# Editing a nanobody against the SMAD6 MH1 domain

Our target was the MH1 domain of human SMAD6, or Mothers against decapentaplegic homolog 6, an inhibitor of BMP signalling.

Target sequence: AALEPAGGGRSREARSRLLLLEQELKTVTYSLLKRLKERSLDTLLEAVESRGGVPGGCVLVPRADLRLGGQPAPPQLLLGRLFRWPDLQHAVELKPLCGCHSFAAAADGPTVCCNPYHFSRLCGPESP

Starting nanobody: DVQLVESGGGLVQPGGSLRLSCAASGFTFDITRMGWFRQAPGKEREFIGAIRWSDGSPYYAVSEKGRFTISRDNSKNTLYLQMNSLRPEDTAVYYCAARDLRRDQGRFEFREYWGQGTLVTVSS

The predicted pose of the binder on its target:
Amino acid sequence: AALEPAGGGRSREARSRLLLLEQELKTVTYSLLKRLKERSLDTLLEAVESRGGVPGGCVLVPRADLRLGGQPAPPQLLLGRLFRWPDLQHAVELKPLCGCHSFAAAADGPTVCCNPYHFSRLCGPESP
Amino acid sequence: DVQLVESGGGLVQPGGSLRLSCAASGFTFDITRMGWFRQAPGKEREFIGAIRWSDGSPYYAVSEKGRFTISRDNSKNTLYLQMNSLRPEDTAVYYCAARDLRRDQGRFEFREYWGQGTLVTVSS
């Protein structure tokens, strides 16, 4: 008879928890994306698919009181975490590039750019 | 239903050129772009570039160094990938893809259509 692999319970529970956290991120982020105009979605997808080869213009969204795991998760954090930096925790880690709307805009202004290729990260690994 | 059929792969010497074709049929009005991907043995599938179907404007991955050109021929419903200055690291299965982006009130949906692939081998 074939030998069964030893022990996988904790590893399966850890993978299940990671999948749950990934699902929450996707759910919250997709709630934001479903309200974008078609041209804005095209801009975002081109930036993501090209991995920055075509960063495109700003993708402006209203500031919203969105949460991830009970913590504030502004749009640039959600998109940055989902598409570029899976370990991104806080929006203060992000610095807008000088051509981005968010570079010049007031921090409490009504809109923010959520294009992840319009930001740099102060410290941390890039997504593969 | 969208069907995509790649052709034009084969064996080519380093420094050579090759043009791949992707014959498309069954288009819908929802197709927003078509593009090329490749997958070398043991590696993840890699985006090469795409063209917006509505206006023909191309865009390319950052890793693309200007050796590849994407074009289309609307009269033949065919997308092309012109590859120049080929190197052994360009050896891969090349795939054509069409992407459709739909929204509805409850969901954001992204549909993909893929061809079967065509093998390109660059070897001396």
């Amino acid at each position: 008879a074939a030998l069964e692999p030893a022990g996988g319970g904790r590893s399966r529970e850890a993978r299940s928890r990671l999948l749950l956290l990934e699902q929450e991120l996707k759910t919250v982020t997709y709630s934001l994306l479903k309200r974008l105009k078609e041209r804005s979605l095209d801009t975002l997808l081109e930036a993501v698919e090209s991995r920055g080869g075509v960063p495109g213009g700003c993708v402006l969204v209203p500031r919203a009181d969105l949460r991830l795991g009970g913590q504030p998760a502004p749009p640039q954090l959600l998109l940055g975490r989902l598409f570029r930096w899976p370990d991104l925790q806080h929006a203060v880690e992000l610095k807008p590039l000088c051509g981005c709307h968010s570079f010049a805009a007031a921090a409490d202004g009504p809109t923010v750019c959520c294009n992840p290729y319009h930001f740099s990260r102060l410290c941390g690994p890039e997504s593969p | 239903d969208v069907q995509l059929v790649e052709s034009g792969g084969g064996l080519v010497q380093p420094g050579g050129s090759l043009r791949l074709s992707c014959a498309a049929s069954g288009f819908t009005f929802d197709i927003t772009r078509m593009g090329w991907f490749r997958q070398a043995p043991g590696k993840e599938r890699e985006f090469i570039g795409a063209i917006r179907w509505s206006d023909g404007s191309p865009y390319y991955a950052v890793s693309e160094k200007g050796r590849f050109t994407i074009s289309r021929d609307n009269s033949k419903n065919t997308l092309y990938l012109q590859m120049n200055s080929l190197r052994p690291e360009d050896t891969a299965v090349y795939y054509c893809a069409a992407r459709d982006l739909r929204r509805d009130q409850g969901r954001f949906e992204f549909r993909e259509y893929w061809g079967q692939g065509t093998l390109v081998t660059v070897s001396s």

The site we will look at is mostly helical. There the target offers hydrophobic side chains (Tyr30, Leu33, Leu41, Leu45, Phe83), a run of acids (Glu38, Asp42, Glu46, Glu49), and a loop carrying Arg51, Gly53 and Val54. Numbering is sequential along each chain and follows no antibody scheme.

All structures and binding outcomes here were computed, and none was checked by experiment. Each candidate was made from the working design, the best one so far. At first that was the starting nanobody, which had no reliable pose on the target.

## R33N

The first candidate, R33N in CDR1, was predicted to bind worse. It traded a long, positive side chain for a short, neutral amide, but neither version docked convincingly, so contacts could not explain the loss.

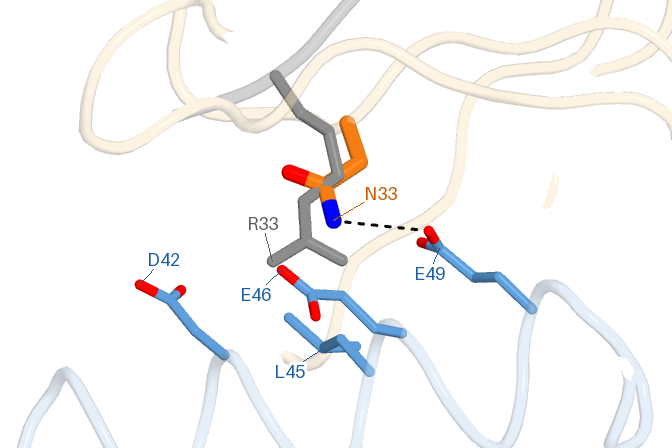
R33N near target Asp42, Leu45, Glu46 and Glu49, with the old side chain gray, the new one orange and target residues blue. In every panel, a dashed line is a polar contact in that particular model; some don't hold up in repeat predictions, and the text doesn't count them.

## F110L

With F110L in CDR3, predicted binding was essentially unchanged. Leucine kept the position hydrophobic without the ring. The pose remained uncertain, and the binder retained Phe110.

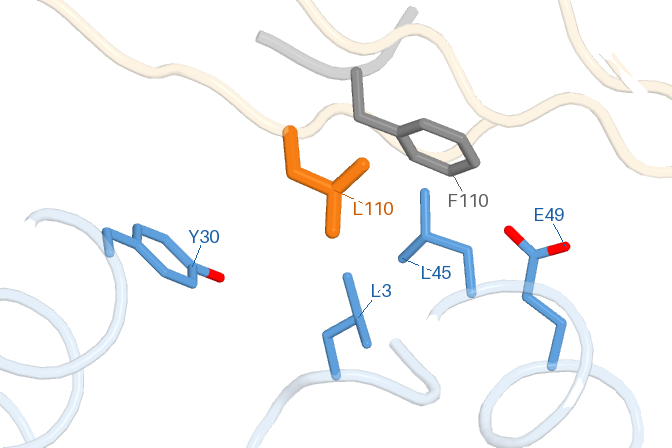
F110L with target Leu3, Tyr30, Leu45 and Glu49.

## Q105K

Q105K probably lowered predicted affinity. It added a positive charge to CDR3, but there was still no trustworthy interface to interpret, and the edit was dropped.

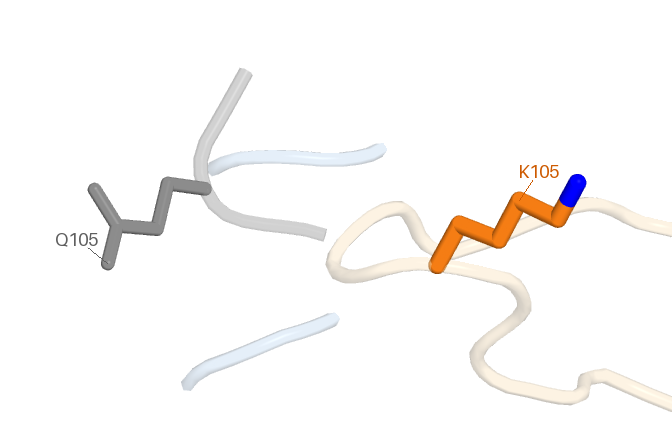
Q105K, with the old binder overlaid on the new pose and no target residue close enough to draw.

## R52W

Predicted binding was weaker with R52W in CDR2. A broad aromatic ring in place of a charge did not settle the nanobody on the target, so the starting sequence remained the working design.

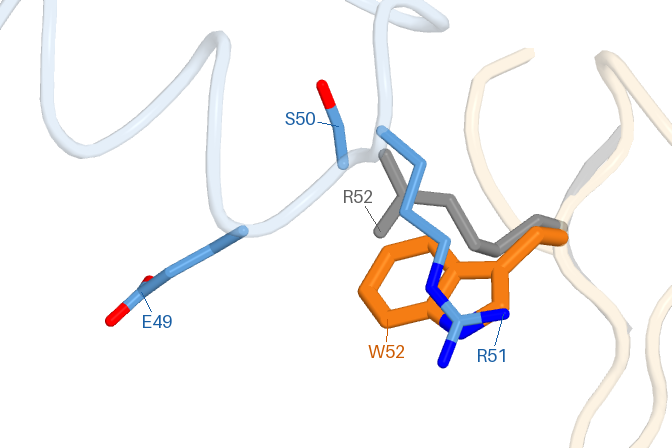
R52W in overlay, with target Glu49, Ser50 and Arg51.

## R33S/Y59K/Q105E

R33S/Y59K/Q105E was predicted to bind far better and became the working design. Now we had a defined pose to read. The binder's Ser33 hydrogen-bonded to target Glu49, while its Lys59 lay against target Glu46 and formed a salt bridge with it. Binder Glu105 made no lasting contact.

A hydroxyl and a positive charge are both sensible partners for an acidic helix. The edits arrived together, though, so this candidate could not tell us how to divide the credit.

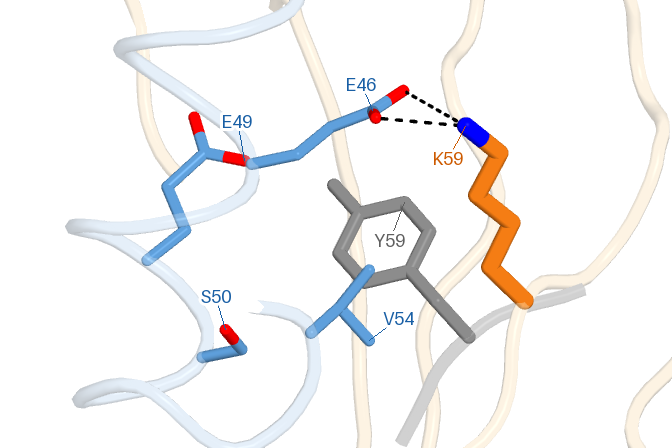
Y59K with target Glu46, Glu49, Ser50 and Val54.

## L101K/R107Y

L101K/R107Y in CDR3 greatly reduced predicted binding. The binder's Leu101 had rested on target Leu41, and its Arg107 had only grazed target Tyr30. Afterwards there was no dependable pose. Putting a charge against a leucine may have been costly, although the tyrosine could also have contributed.

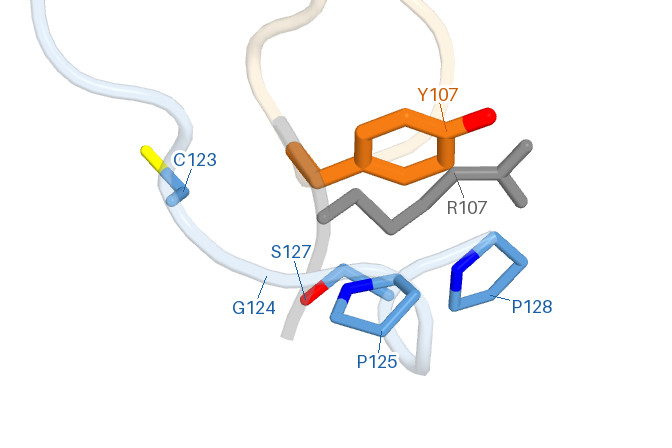
R107Y in overlay, with target Cys123, Gly124, Pro125, Ser127 and Pro128.

## K59N/E105K/F110W

Predicted affinity was far lower for K59N/E105K/F110W, and the pose became uncertain. Asparagine removed the charge that binder Lys59 had paired with target Glu46. Lysine reversed the charge at binder position 105, and tryptophan enlarged a ring that had sat against target Leu45 and Phe83. Any of these could have mattered.

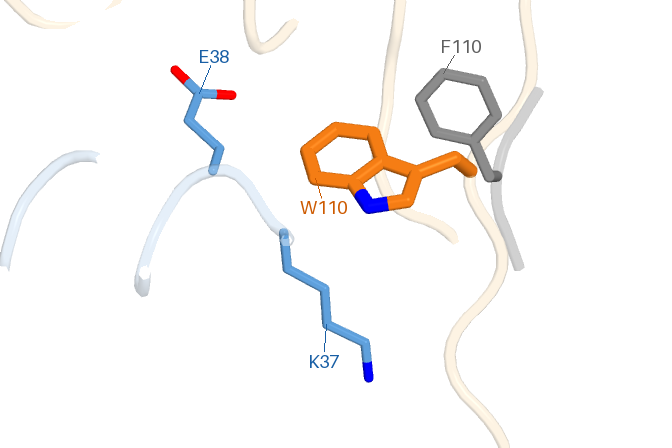
F110W in overlay, with target Lys37 and Glu38.

## E112R

On its own, E112R in CDR3 was predicted to diminish binding sharply. Binder Glu112 had formed a salt bridge with target Arg51, and after the reversal the nanobody could not be placed reliably. The likely reason is that attraction became repulsion: for all its acids, this site also has a basic edge.

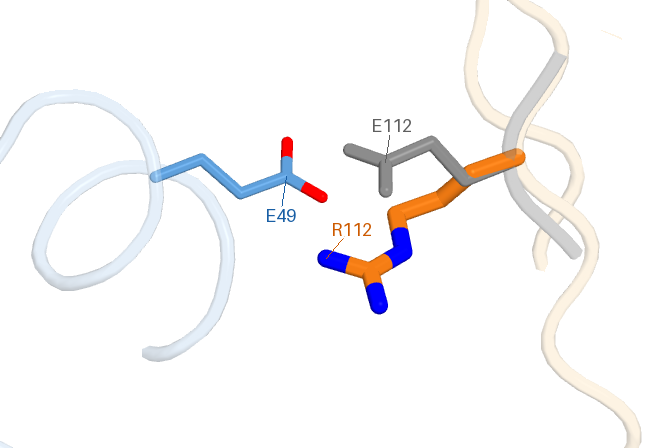
E112R in overlay, with target Glu49.

## T32R/F108L

The T32R/F108L candidate was predicted to bind worse. Binder Thr32 had only brushed target Glu49, whereas the arginine formed salt bridges with target Glu38 and Asp42, hydrogen-bonded to the Glu38 backbone and leaned on Leu45. Meanwhile, binder Phe108 had covered target Tyr30, Leu33 and Phe83, and leucine reached only Tyr30.

The salt bridges from binder Lys59 and Glu112 also disappeared. The attractive new contacts apparently did not repay what was given up elsewhere.

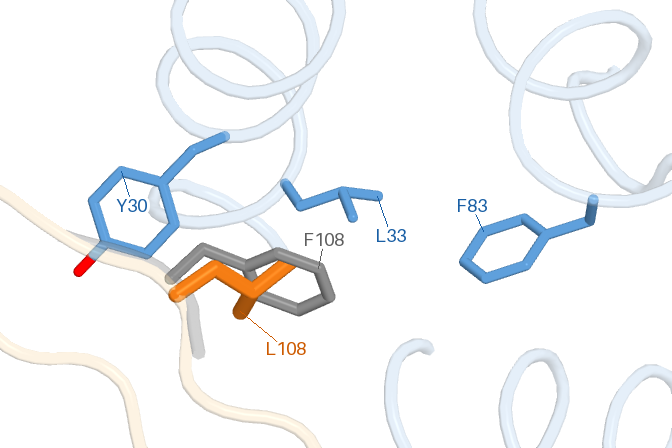
F108L with target Tyr30, Leu33 and Phe83.

## S33R

Restoring the original arginine with S33R weakened predicted binding. Where serine had hydrogen-bonded to target Glu49, arginine formed salt bridges with Glu46 and Glu49 and lay along the helix. But the pose shifted: binder Arg52 lost its salt bridge to target Glu46, and binder Val62 lost its backbone hydrogen bond to target Gly53. Serine seemed to suit the surrounding interface better.

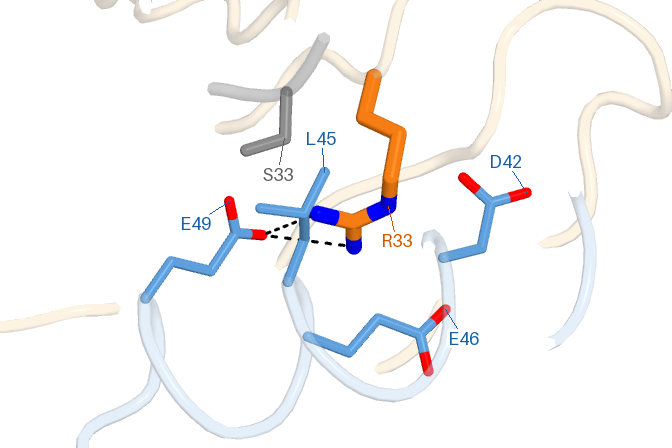
S33R with target Asp42, Leu45, Glu46 and Glu49.

## F108I

F108I made predicted binding much weaker. Isoleucine still touched target Tyr30 and Leu33 but missed Phe83, and binder Arg52 lost its packing against target Asp42 and its salt bridge to Glu46. Leucine had missed Phe83 too, which suggests that this patch needed the reach and flat face of a ring as well as hydrophobicity.

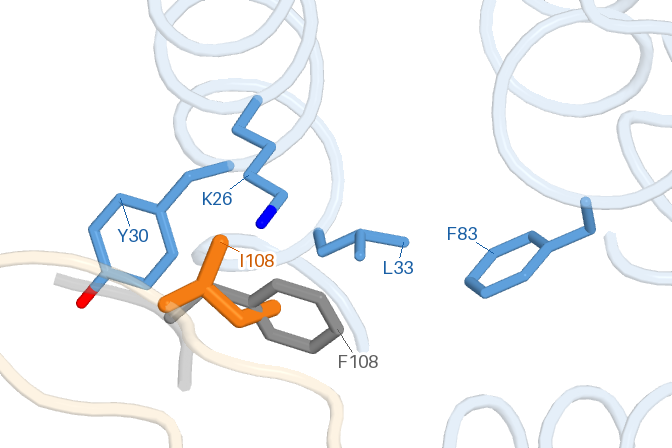
F108I with target Lys26, Tyr30, Leu33 and Phe83.

## K59Y/R107G/E112I

With K59Y/R107G/E112I, predicted affinity was far lower, and no clear pose emerged. The binder gave up charges that had paired with target Glu46 and Arg51, and glycine may have loosened CDR3. These effects could not be separated.

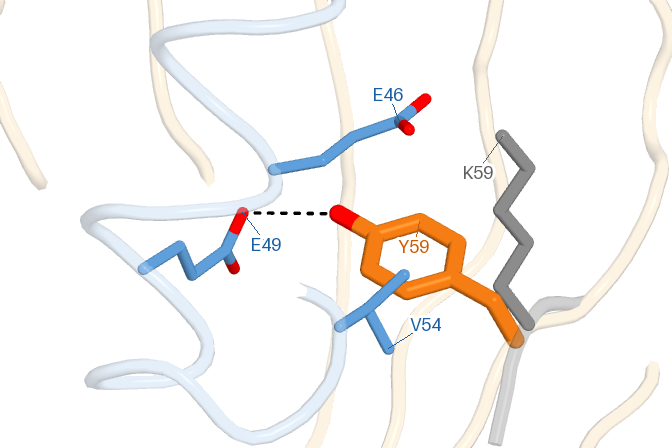
K59Y with target Glu46, Glu49 and Val54.

## R52H/K59H/R103L

R52H/K59H/R103L was predicted to bind far worse. In the working design, binder Arg52 had paired with target Asp42 and Glu46, binder Lys59 with target Glu46, and binder Arg103 with target Glu38. Histidine is shorter and mostly neutral, and leucine is uncharged. Removing so much positive charge opposite the acidic helix plausibly explains why this candidate had no settled pose.

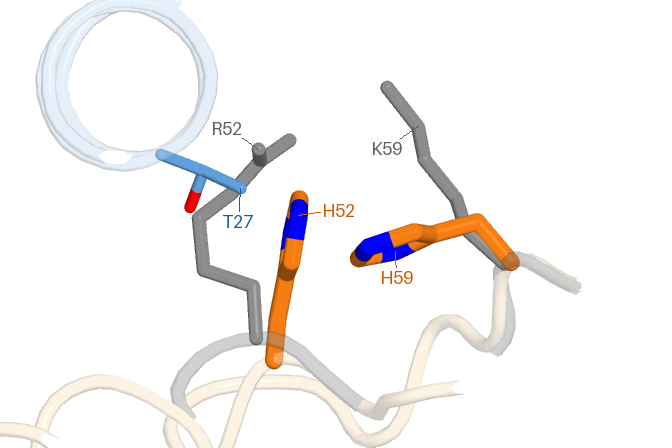
R52H and K59H in overlay, with target Thr27.

## S33R/K59Y

Predicted binding was reduced by S33R/K59Y. The binder's Arg33 formed salt bridges with target Asp42 and Glu49, while its Tyr59 rested on target Glu46 and Val54 without the lysine's charge pairing.

Notice that this candidate differed from the starting nanobody only by Q105E, yet it had a defined pose. That hints that binder Glu105 helped, in a way its contacts did not explain.

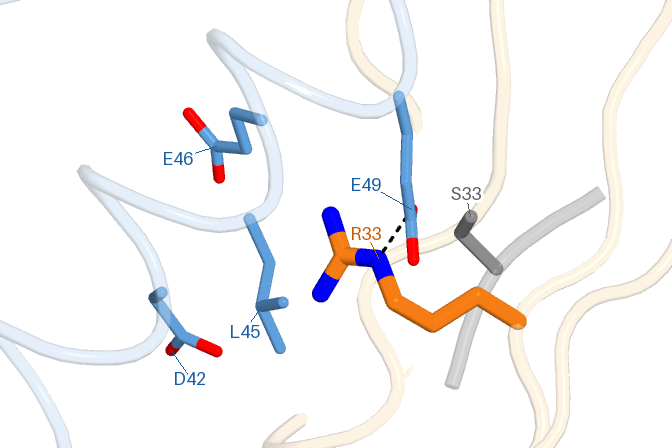
S33R with target Asp42, Leu45, Glu46 and Glu49.

## S33Y

S33Y lowered predicted affinity steeply. Serine's hydrogen bond to target Glu49 gave way to an unresolved interface. Tyrosine also has a hydroxyl, but it sits at the end of a rigid ring that probably could not fit so close to the helix.

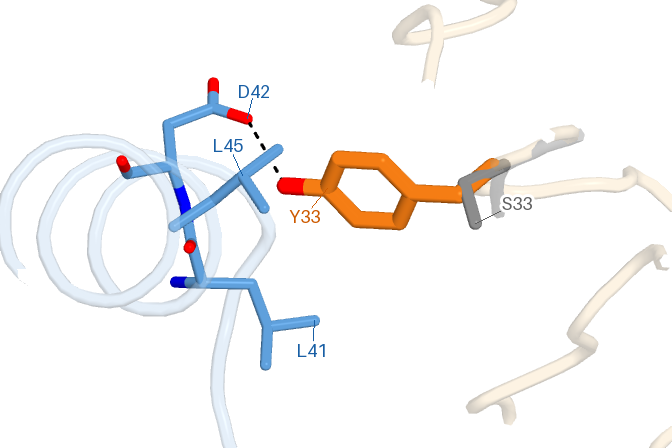
S33Y in overlay, with target Leu41, Asp42 and Leu45.

## R103M

R103M in CDR3 was predicted to boost binding and was carried forward. Arginine had formed a salt bridge with target Glu38, hydrogen-bonded to the Leu33 backbone and touched Leu41. Methionine instead nestled against target Tyr30, Leu33 and Lys34, and binder Phe108 gained contact with target Thr29. Flexible hydrophobic packing apparently outweighed the lost polar contacts.

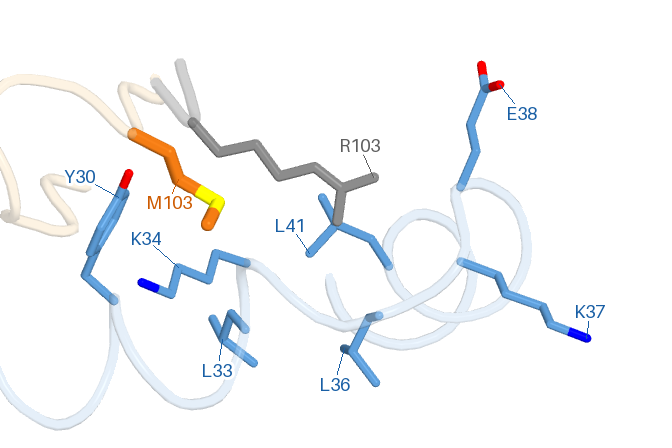
R103M with target Tyr30, Leu33, Lys34, Glu38 and Leu41.

## M103R/F110W

Predicted binding improved with M103R/F110W, which became the working design. The binder's returning Arg103 now hydrogen-bonded to the backbone of target Lys34 and Leu36. Its Trp110 kept the phenylalanine's contacts with target Val48, Glu49 and Phe83, reached Leu45 and hydrogen-bonded to Glu49, while its backbone bonded to target Tyr30.

Only F110W separated this candidate from the working design before R103M, so tryptophan was favored in that setting. Its larger ring and NH donor likely suited a hydrophobic patch bordered by an acid. The same edit had earlier been part of a discarded combination, which shows how little a group's result says about each member.

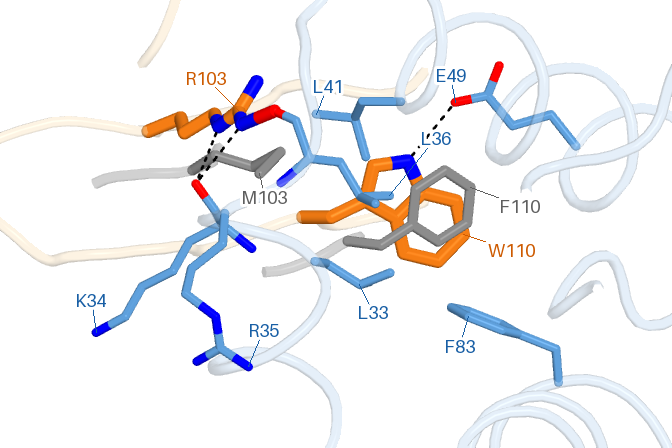
M103R and F110W in overlay, with target Leu33, Lys34, Leu36, Leu41, Glu49 and Phe83.

## S33Y/K59Y

S33Y/K59Y left predicted binding far weaker, with no credible pose. Bulky rings replaced the binder's polar partners for target Glu49 and Glu46. The result echoed S33Y alone, so the share due to K59Y was unclear.

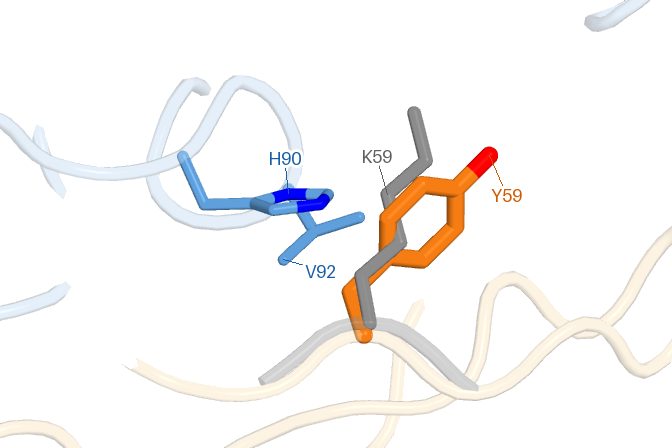
K59Y in overlay, with target His90 and Val92.

## R103D/W110M

R103D/W110M was predicted to bind much worse, and the nanobody lost its defined placement. An aspartate side chain cannot donate hydrogen bonds to the target backbone as arginine can, and it may have been repelled by target Glu38. Methionine lacked tryptophan's broad ring and its donor for target Glu49. Neither edit was kept.

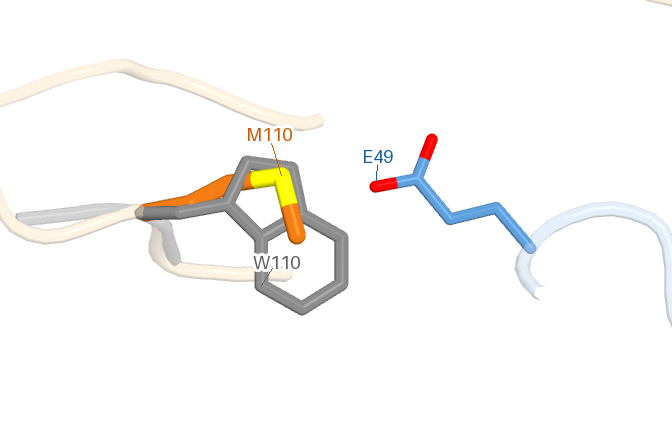
W110M in overlay, with target Glu49.

## What this target wants from a binder

The best design overall came from the M103R/F110W candidate. It carried R33S/Y59K/Q105E/F110W relative to the start and was predicted to bind far better.

Final sequence: DVQLVESGGGLVQPGGSLRLSCAASGFTFDITSMGWFRQAPGKEREFIGAIRWSDGSPKYAVSEKGRFTISRDNSKNTLYLQMNSLRPEDTAVYYCAARDLRRDEGRFEWREYWGQGTLVTVSS

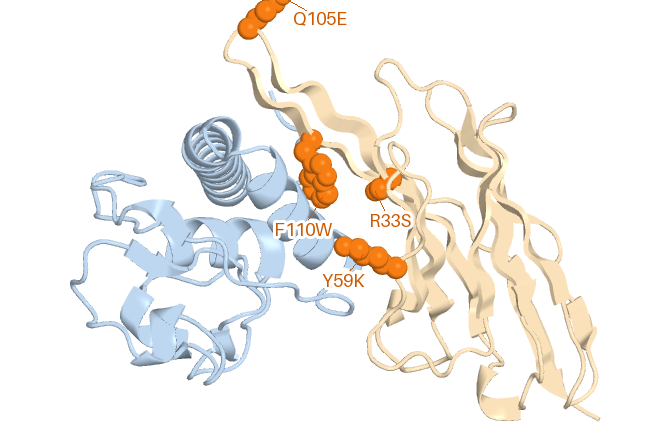
The final complex, with the target pale blue, the binder pale orange and side chains that differ from the start as orange spheres.

Along the target's acidic helix, the predictions favored long, positive side chains at binder positions 52 and 59, facing Glu46, and serine at 33, facing Glu49. At the target's loop they favored an acid at binder position 112, opposite Arg51, with binder framework residues Phe37, Phe47 and Val62 in contact nearby.

Over the hydrophobic surface, they favored aromatic rings in CDR3, namely Phe108 and Trp110. Binder position 103 accepted methionine for packing or arginine for backbone hydrogen bonds, though methionine was never tried alongside Trp110. Binder Glu105 appeared useful without steady contact.

The predictions argued against tyrosine or arginine at binder position 33, aliphatic replacements at 108, a positive charge at 112, and stripping the positive charges that face the acidic helix. They also warned against judging an edit by its new salt bridges alone, since those could come at the expense of contacts already in place.